# Nanobody designs against a Proteus mirabilis metallopeptidase protein

The target is the M10 family metallopeptidase C-terminal domain-containing protein from Proteus mirabilis.

Target sequence: AGEGDDEIYLGTGTHHVTGGQGNDTFKFFCYDGIESNSSIYDFEKKSDKLIILNRDYKEIDVLKLKPVDKLSGNKNEISLNHDNQANKTIIEISTSHNNNKSHIHIETVGIFNYDDLFAV

Starting nanobody, numbered sequentially along the chain: EVQLQASGGGLVQPGGSLRLSCAASGIIVSRYFMSWYRQAPGKQREVVATIFTDGQTIYQDSVEGRFTISRDMAKNTVYLQMNSLKPEDTAVYFCNAIVEGGKAENYWGQGTQVTVSS

All structures here are computed, and every effect on binding is a prediction rather than a measurement.

Design 1. In this model, F52L with Y59L appears to leave the binder worse at binding the target. In the starting design, F52 in CDR2 rests against the target's G11, F29 and I34, while binder Y59 only grazes target R55. The variant has no reliable pose. Leucine may cover the hydrophobic patch less well than a ring, but the two edits cannot be separated.

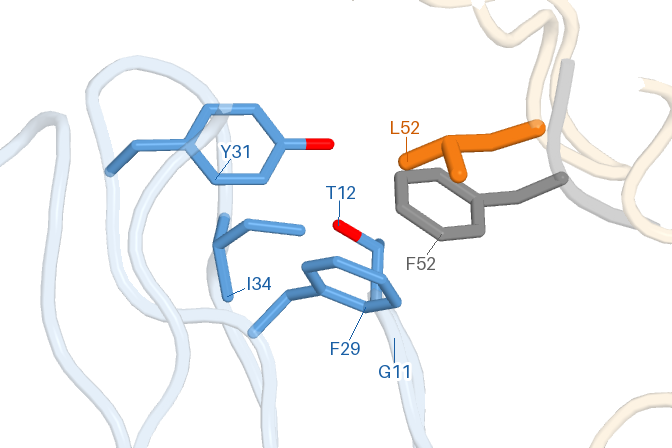
Binder edit F52L near target G11, F29 and I34, with the old side chain gray, the new one orange and target residues blue. Only one of the repeated predictions is pictured each time, with dashes for its possible hydrogen bonds; a bond that most other predictions lack is treated as absent in the text.

Design 2. F33L appears to boost predicted binding. In CDR1, F33 lies against the target's Y9, L10, G11 and F29, and leucine keeps only the F29 contact. Binder E100 also loses its hydrogen bond to target H15. These losses do not explain the gain, though a smaller side chain may fit more easily here. F33L is carried forward, making this the running best.

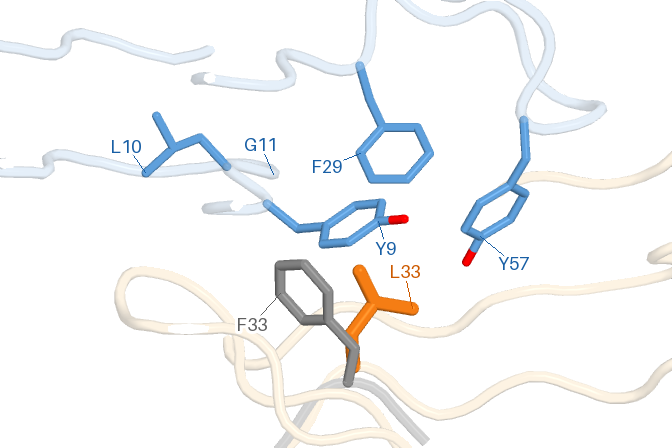
Binder edit F33L beside target Y9, L10, G11 and F29.

Design 3. Against the running best, the I58S variant loses on predicted affinity. I58 in CDR2 packs against the target's Y31, I34 and R55, whereas serine reaches only Y31. The short, polar side chain probably leaves uncovered some of the surface that isoleucine buries, so I58 stays.

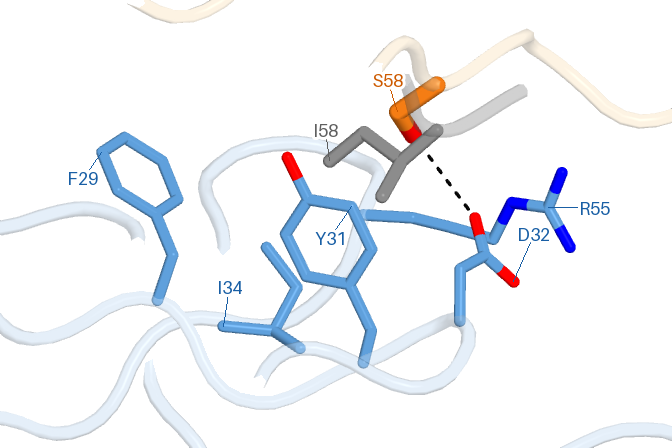
Binder edit I58S near target Y31, I34 and R55.

Design 4. E100I with G102I, when compared with the running best, produces much looser predicted binding. In CDR3, E100 hydrogen bonds to the backbone of target G11 and leans on target H15, while G102 lightly brushes target E7, I8 and Y9. The model cannot place the variant with confidence. Isoleucine's side chain cannot make the hydrogen bond, and replacing glycine restricts the loop, so either edit could be responsible.

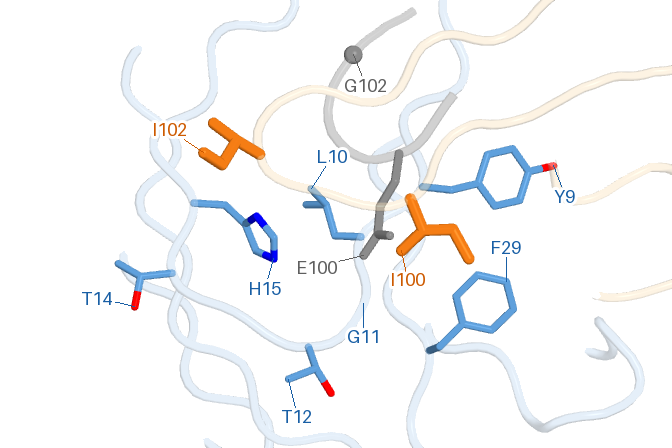
Binder edits E100I and G102I near target Y9, G11 and H15.

Design 5. The G101Q variant is set against the running best, and its predicted binding is found to be far inferior. G101 in CDR3 makes a backbone-to-backbone hydrogen bond with Y9, on a target strand. No dependable pose emerges with glutamine. A likely reason is that this close approach needs glycine's small size or its freedom to adopt unusual backbone angles.

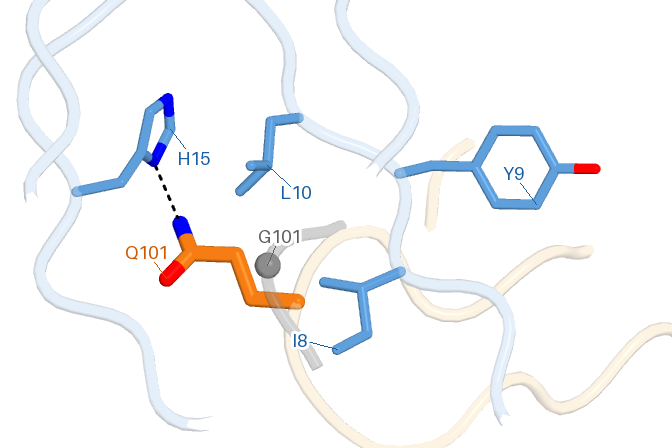
Binder edit G101Q beside target I8, Y9 and L10.

Design 6. The Q56S and I98M changes together seem to do little to predicted binding. In CDR2, Q56 lies against target T12, and serine hydrogen bonds to it instead. In CDR3, methionine rests on target Y9 as isoleucine does, in keeping with their shared nonpolar character. Binder L33 loses its packing against target F29. The edits may each be harmless or may offset one another, and neither is kept.

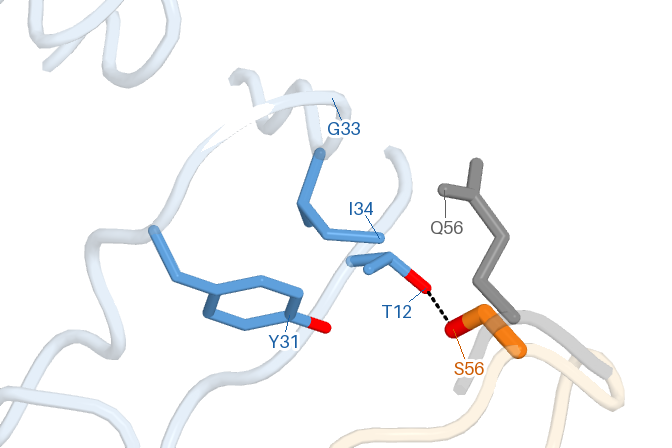
Binder edit Q56S near target T12, Y31 and I34.

Design 7. In this model, D54E, I58F and A104K together appear to leave the binder much worse at binding the target. In the running best, D54 touches and hydrogen bonds to target T12, and I58 meets target Y31, I34 and R55. A104 in CDR3 pairs its backbone with target E7 and packs against E7 and Y9. The variant's pose is uncertain. All three replacements are larger, so crowding is plausible, but no single edit can be blamed.

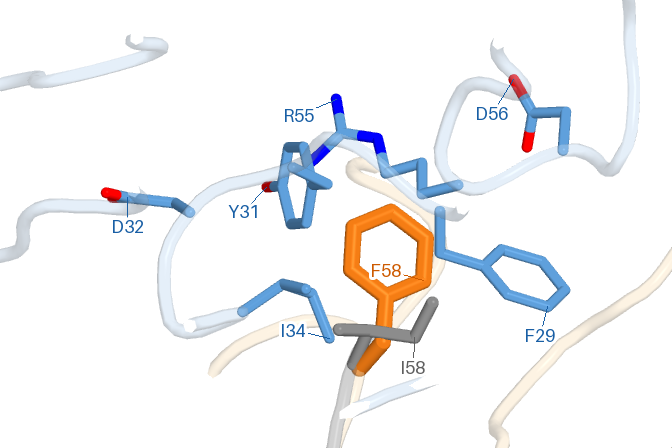
Binder edit I58F, laid onto the earlier design's pose, near target Y31, I34 and R55.

Design 8. The combination of S35A, Q56G and A104S appears to strengthen predicted binding. In CDR1, alanine gives up the hydrogen bond from S35 to target Y57 and retains only a glancing contact. G56 likewise hardly reaches target T12, which Q56 packs against. S104 preserves alanine's backbone bond to target E7 and its packing on E7 and Y9. The contacts explain neither the gain nor which edit supplies it, but they suggest that the old side chains at binder positions 35 and 56 are dispensable. All three edits enter the running best.

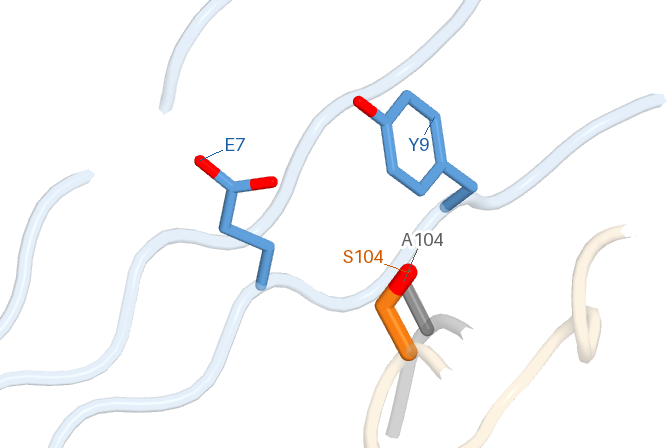
Binder edit A104S beside target E7 and Y9.

Design 9. Against the running best, the variant with V29F and D54A wins on predicted affinity. Binder position 29, in CDR1, has no lasting contact with the target as either valine or phenylalanine. A54 still rests on target T12 but lacks aspartate's hydrogen bond, and binder L33 loosens its contact with the target's F29. Removing a charge that is costly to bury could help, as could an indirect effect of V29F on CDR1, but neither edit is tested alone. Both are carried forward in the new running best.

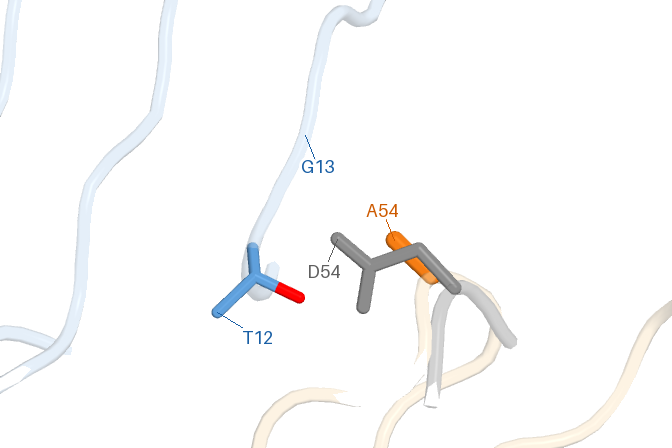
Binder edit D54A beside target T12 and G13.

Design 10. Combining F52Y, A54H and S104K produces much looser predicted binding than the running best. Beforehand, F52 covers target G11, F29 and I34, A54 touches target T12, and S104 lies along target E7 and Y9. The model finds no convincing pose for the variant. The edits add a hydroxyl at a hydrophobic patch and bulk at two small residues. Lysine at binder position 104 also features in design 7, which makes it suspect, though both times it comes with other edits.

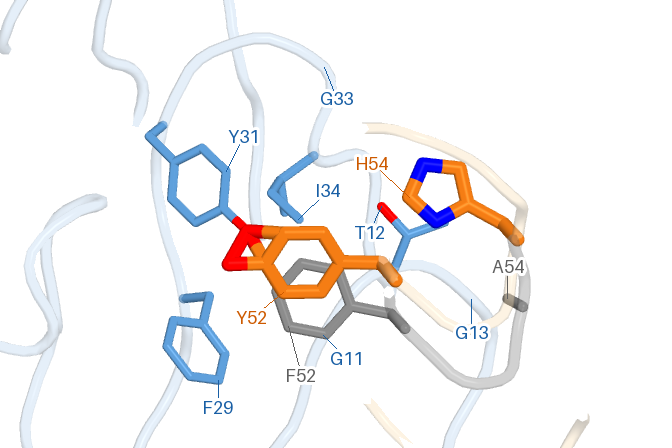
Binder edits F52Y and A54H near target G11, T12, F29 and I34.

Design 11. The variant with Y59Q, G101I and S104Y is set against the running best, and its modelled binding proves far inferior. All three original residues hydrogen bond through backbone atoms: Y59 to target R55, G101 to target Y9 and S104 to target E7. Such bonds can survive a side-chain swap if the chain stays in place, but this variant has no reliable pose. Given design 5, losing G101 may be enough to account for the result.

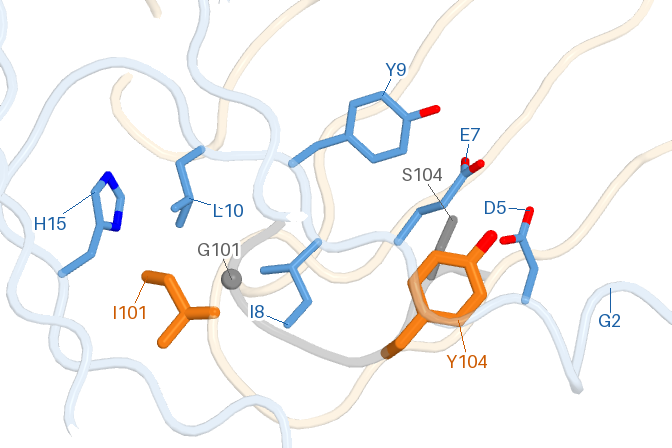
Binder edits S104Y and G101I near target E7, I8 and Y9.

Design 12. The F52Q change seems to hurt predicted binding badly. Glutamine puts a polar amide where the ring meets target G11, F29 and I34, and the model no longer settles on a pose. This single edit suggests that the patch needs a broad, nonpolar partner. Designs 1 and 10, with leucine and tyrosine here, fit that reading, although both contain other edits.

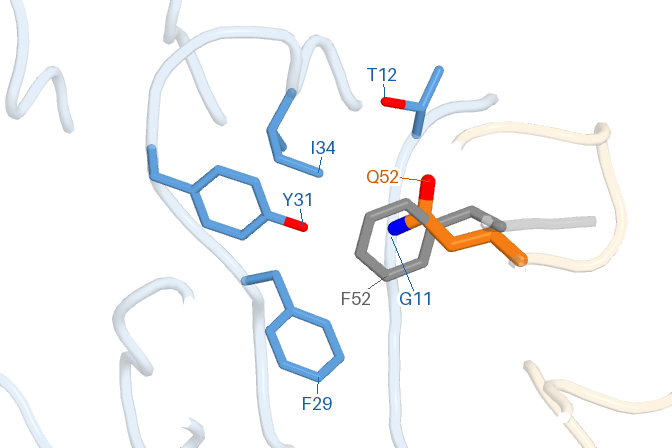
Binder edit F52Q near target G11, F29 and I34.

Design 13. In this model, L33Y appears to leave the binder worse at binding the target. L33 by now only skims the target's Y9, F29 and Y57, whereas tyrosine packs against all three. The added contact brings no benefit. Since leucine also outperforms phenylalanine in design 2, an aromatic ring may be too bulky to sit comfortably among these target rings.

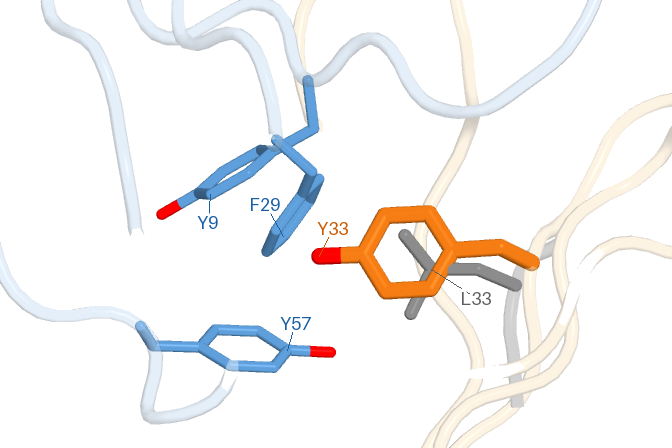
Binder edit L33Y among target Y9, F29 and Y57.

Design 14. L33I with T50F appears to compromise predicted binding severely. In the running best, L33 lightly touches target Y9, F29 and Y57, and T50 in CDR2 hydrogen bonds to that same Y57. The variant cannot be placed reliably. Phenylalanine removes the bonding hydroxyl and adds a large ring, which is a plausible cause, but isoleucine's different branching may also matter.

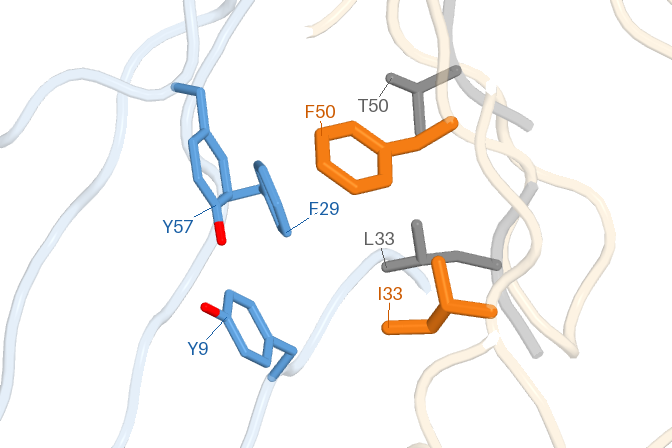
Binder edits L33I and T50F near target Y9, F29 and Y57.

Design 15. Against the running best, the variant with I98Q and S104M loses on predicted affinity. Q98 still lies against target Y9, but offers its ring a more polar partner than isoleucine does. M104 keeps the backbone bond and packing with target E7 while losing serine's contact with Y9. Both edits could weaken the fit around Y9, and their shares are unknown.

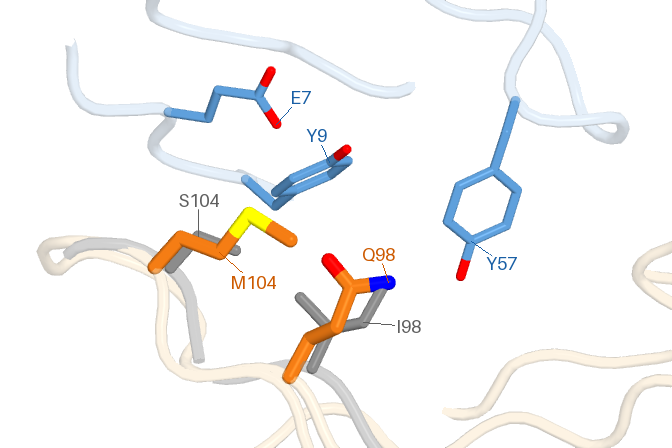
Binder edits S104M and I98Q near target E7, Y9 and Y57.

Design 16. E100I in the binder, when compared with the running best, produces much looser predicted binding. Glutamate hydrogen bonds to the backbone of target G11 and rests against target H15, and with isoleucine there is no trustworthy pose. The polar anchor therefore seems important. This edit alone could account for design 4, leaving the effect of G102I unresolved.

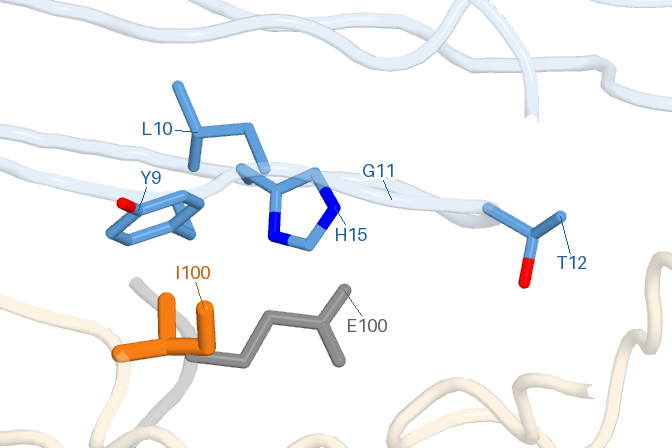
Binder edit E100I, laid onto the earlier design's pose, near target G11, T12 and H15.

The overall best is design 9, which carries V29F, F33L, S35A, D54A, Q56G and A104S. It is predicted to bind far better than the starting nanobody, with moderate confidence in the modelled interface.

Final sequence: EVQLQASGGGLVQPGGSLRLSCAASGIIFSRYLMAWYRQAPGKQREVVATIFTAGGTIYQDSVEGRFTISRDMAKNTVYLQMNSLKPEDTAVYFCNAIVEGGKSENYWGQGTQVTVSS

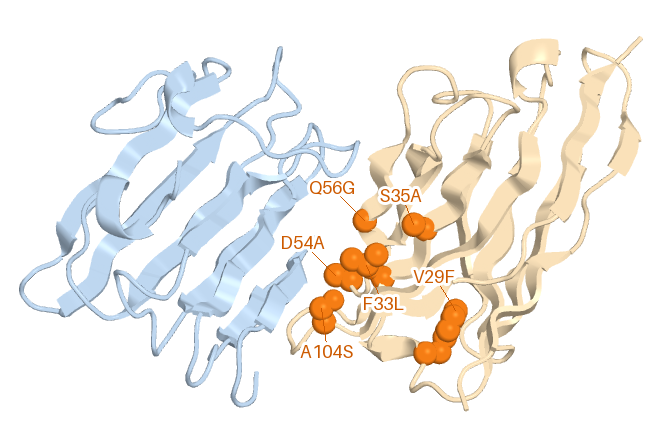
The whole final complex, with the target pale blue, the binder pale orange and side chains that differ from the start as orange spheres.

The predictions favor a binder whose CDR3 lies closely along the target's E7 to Y9 strand, held by backbone bonds from G101 and S104. They favor glycine at binder position 101, a small residue at 104, a nonpolar one at 98 against target Y9, and glutamate at 100 to reach the backbone of target G11. In CDR2, they favor F52 over target G11, F29 and I34, and I58 against target Y31, I34 and R55.

The modelled interface also holds target Y57 through binder T50's hydrogen bond and V47's packing, and target R55 through Y59's backbone and salt bridges from framework D61 and E64. Binder K103 rests on target A1 and D6. None of these binder positions is tested alone.

The predictions weigh against a polar replacement for binder F52, serine at 58, a nonpolar replacement for E100, added bulk at 101, and an aromatic ring in place of L33. Small residues at 35, 54 and 56 suit the best design even though two hydrogen bonds are given up, so extra contacts alone are a poor guide to predicted binding against this target.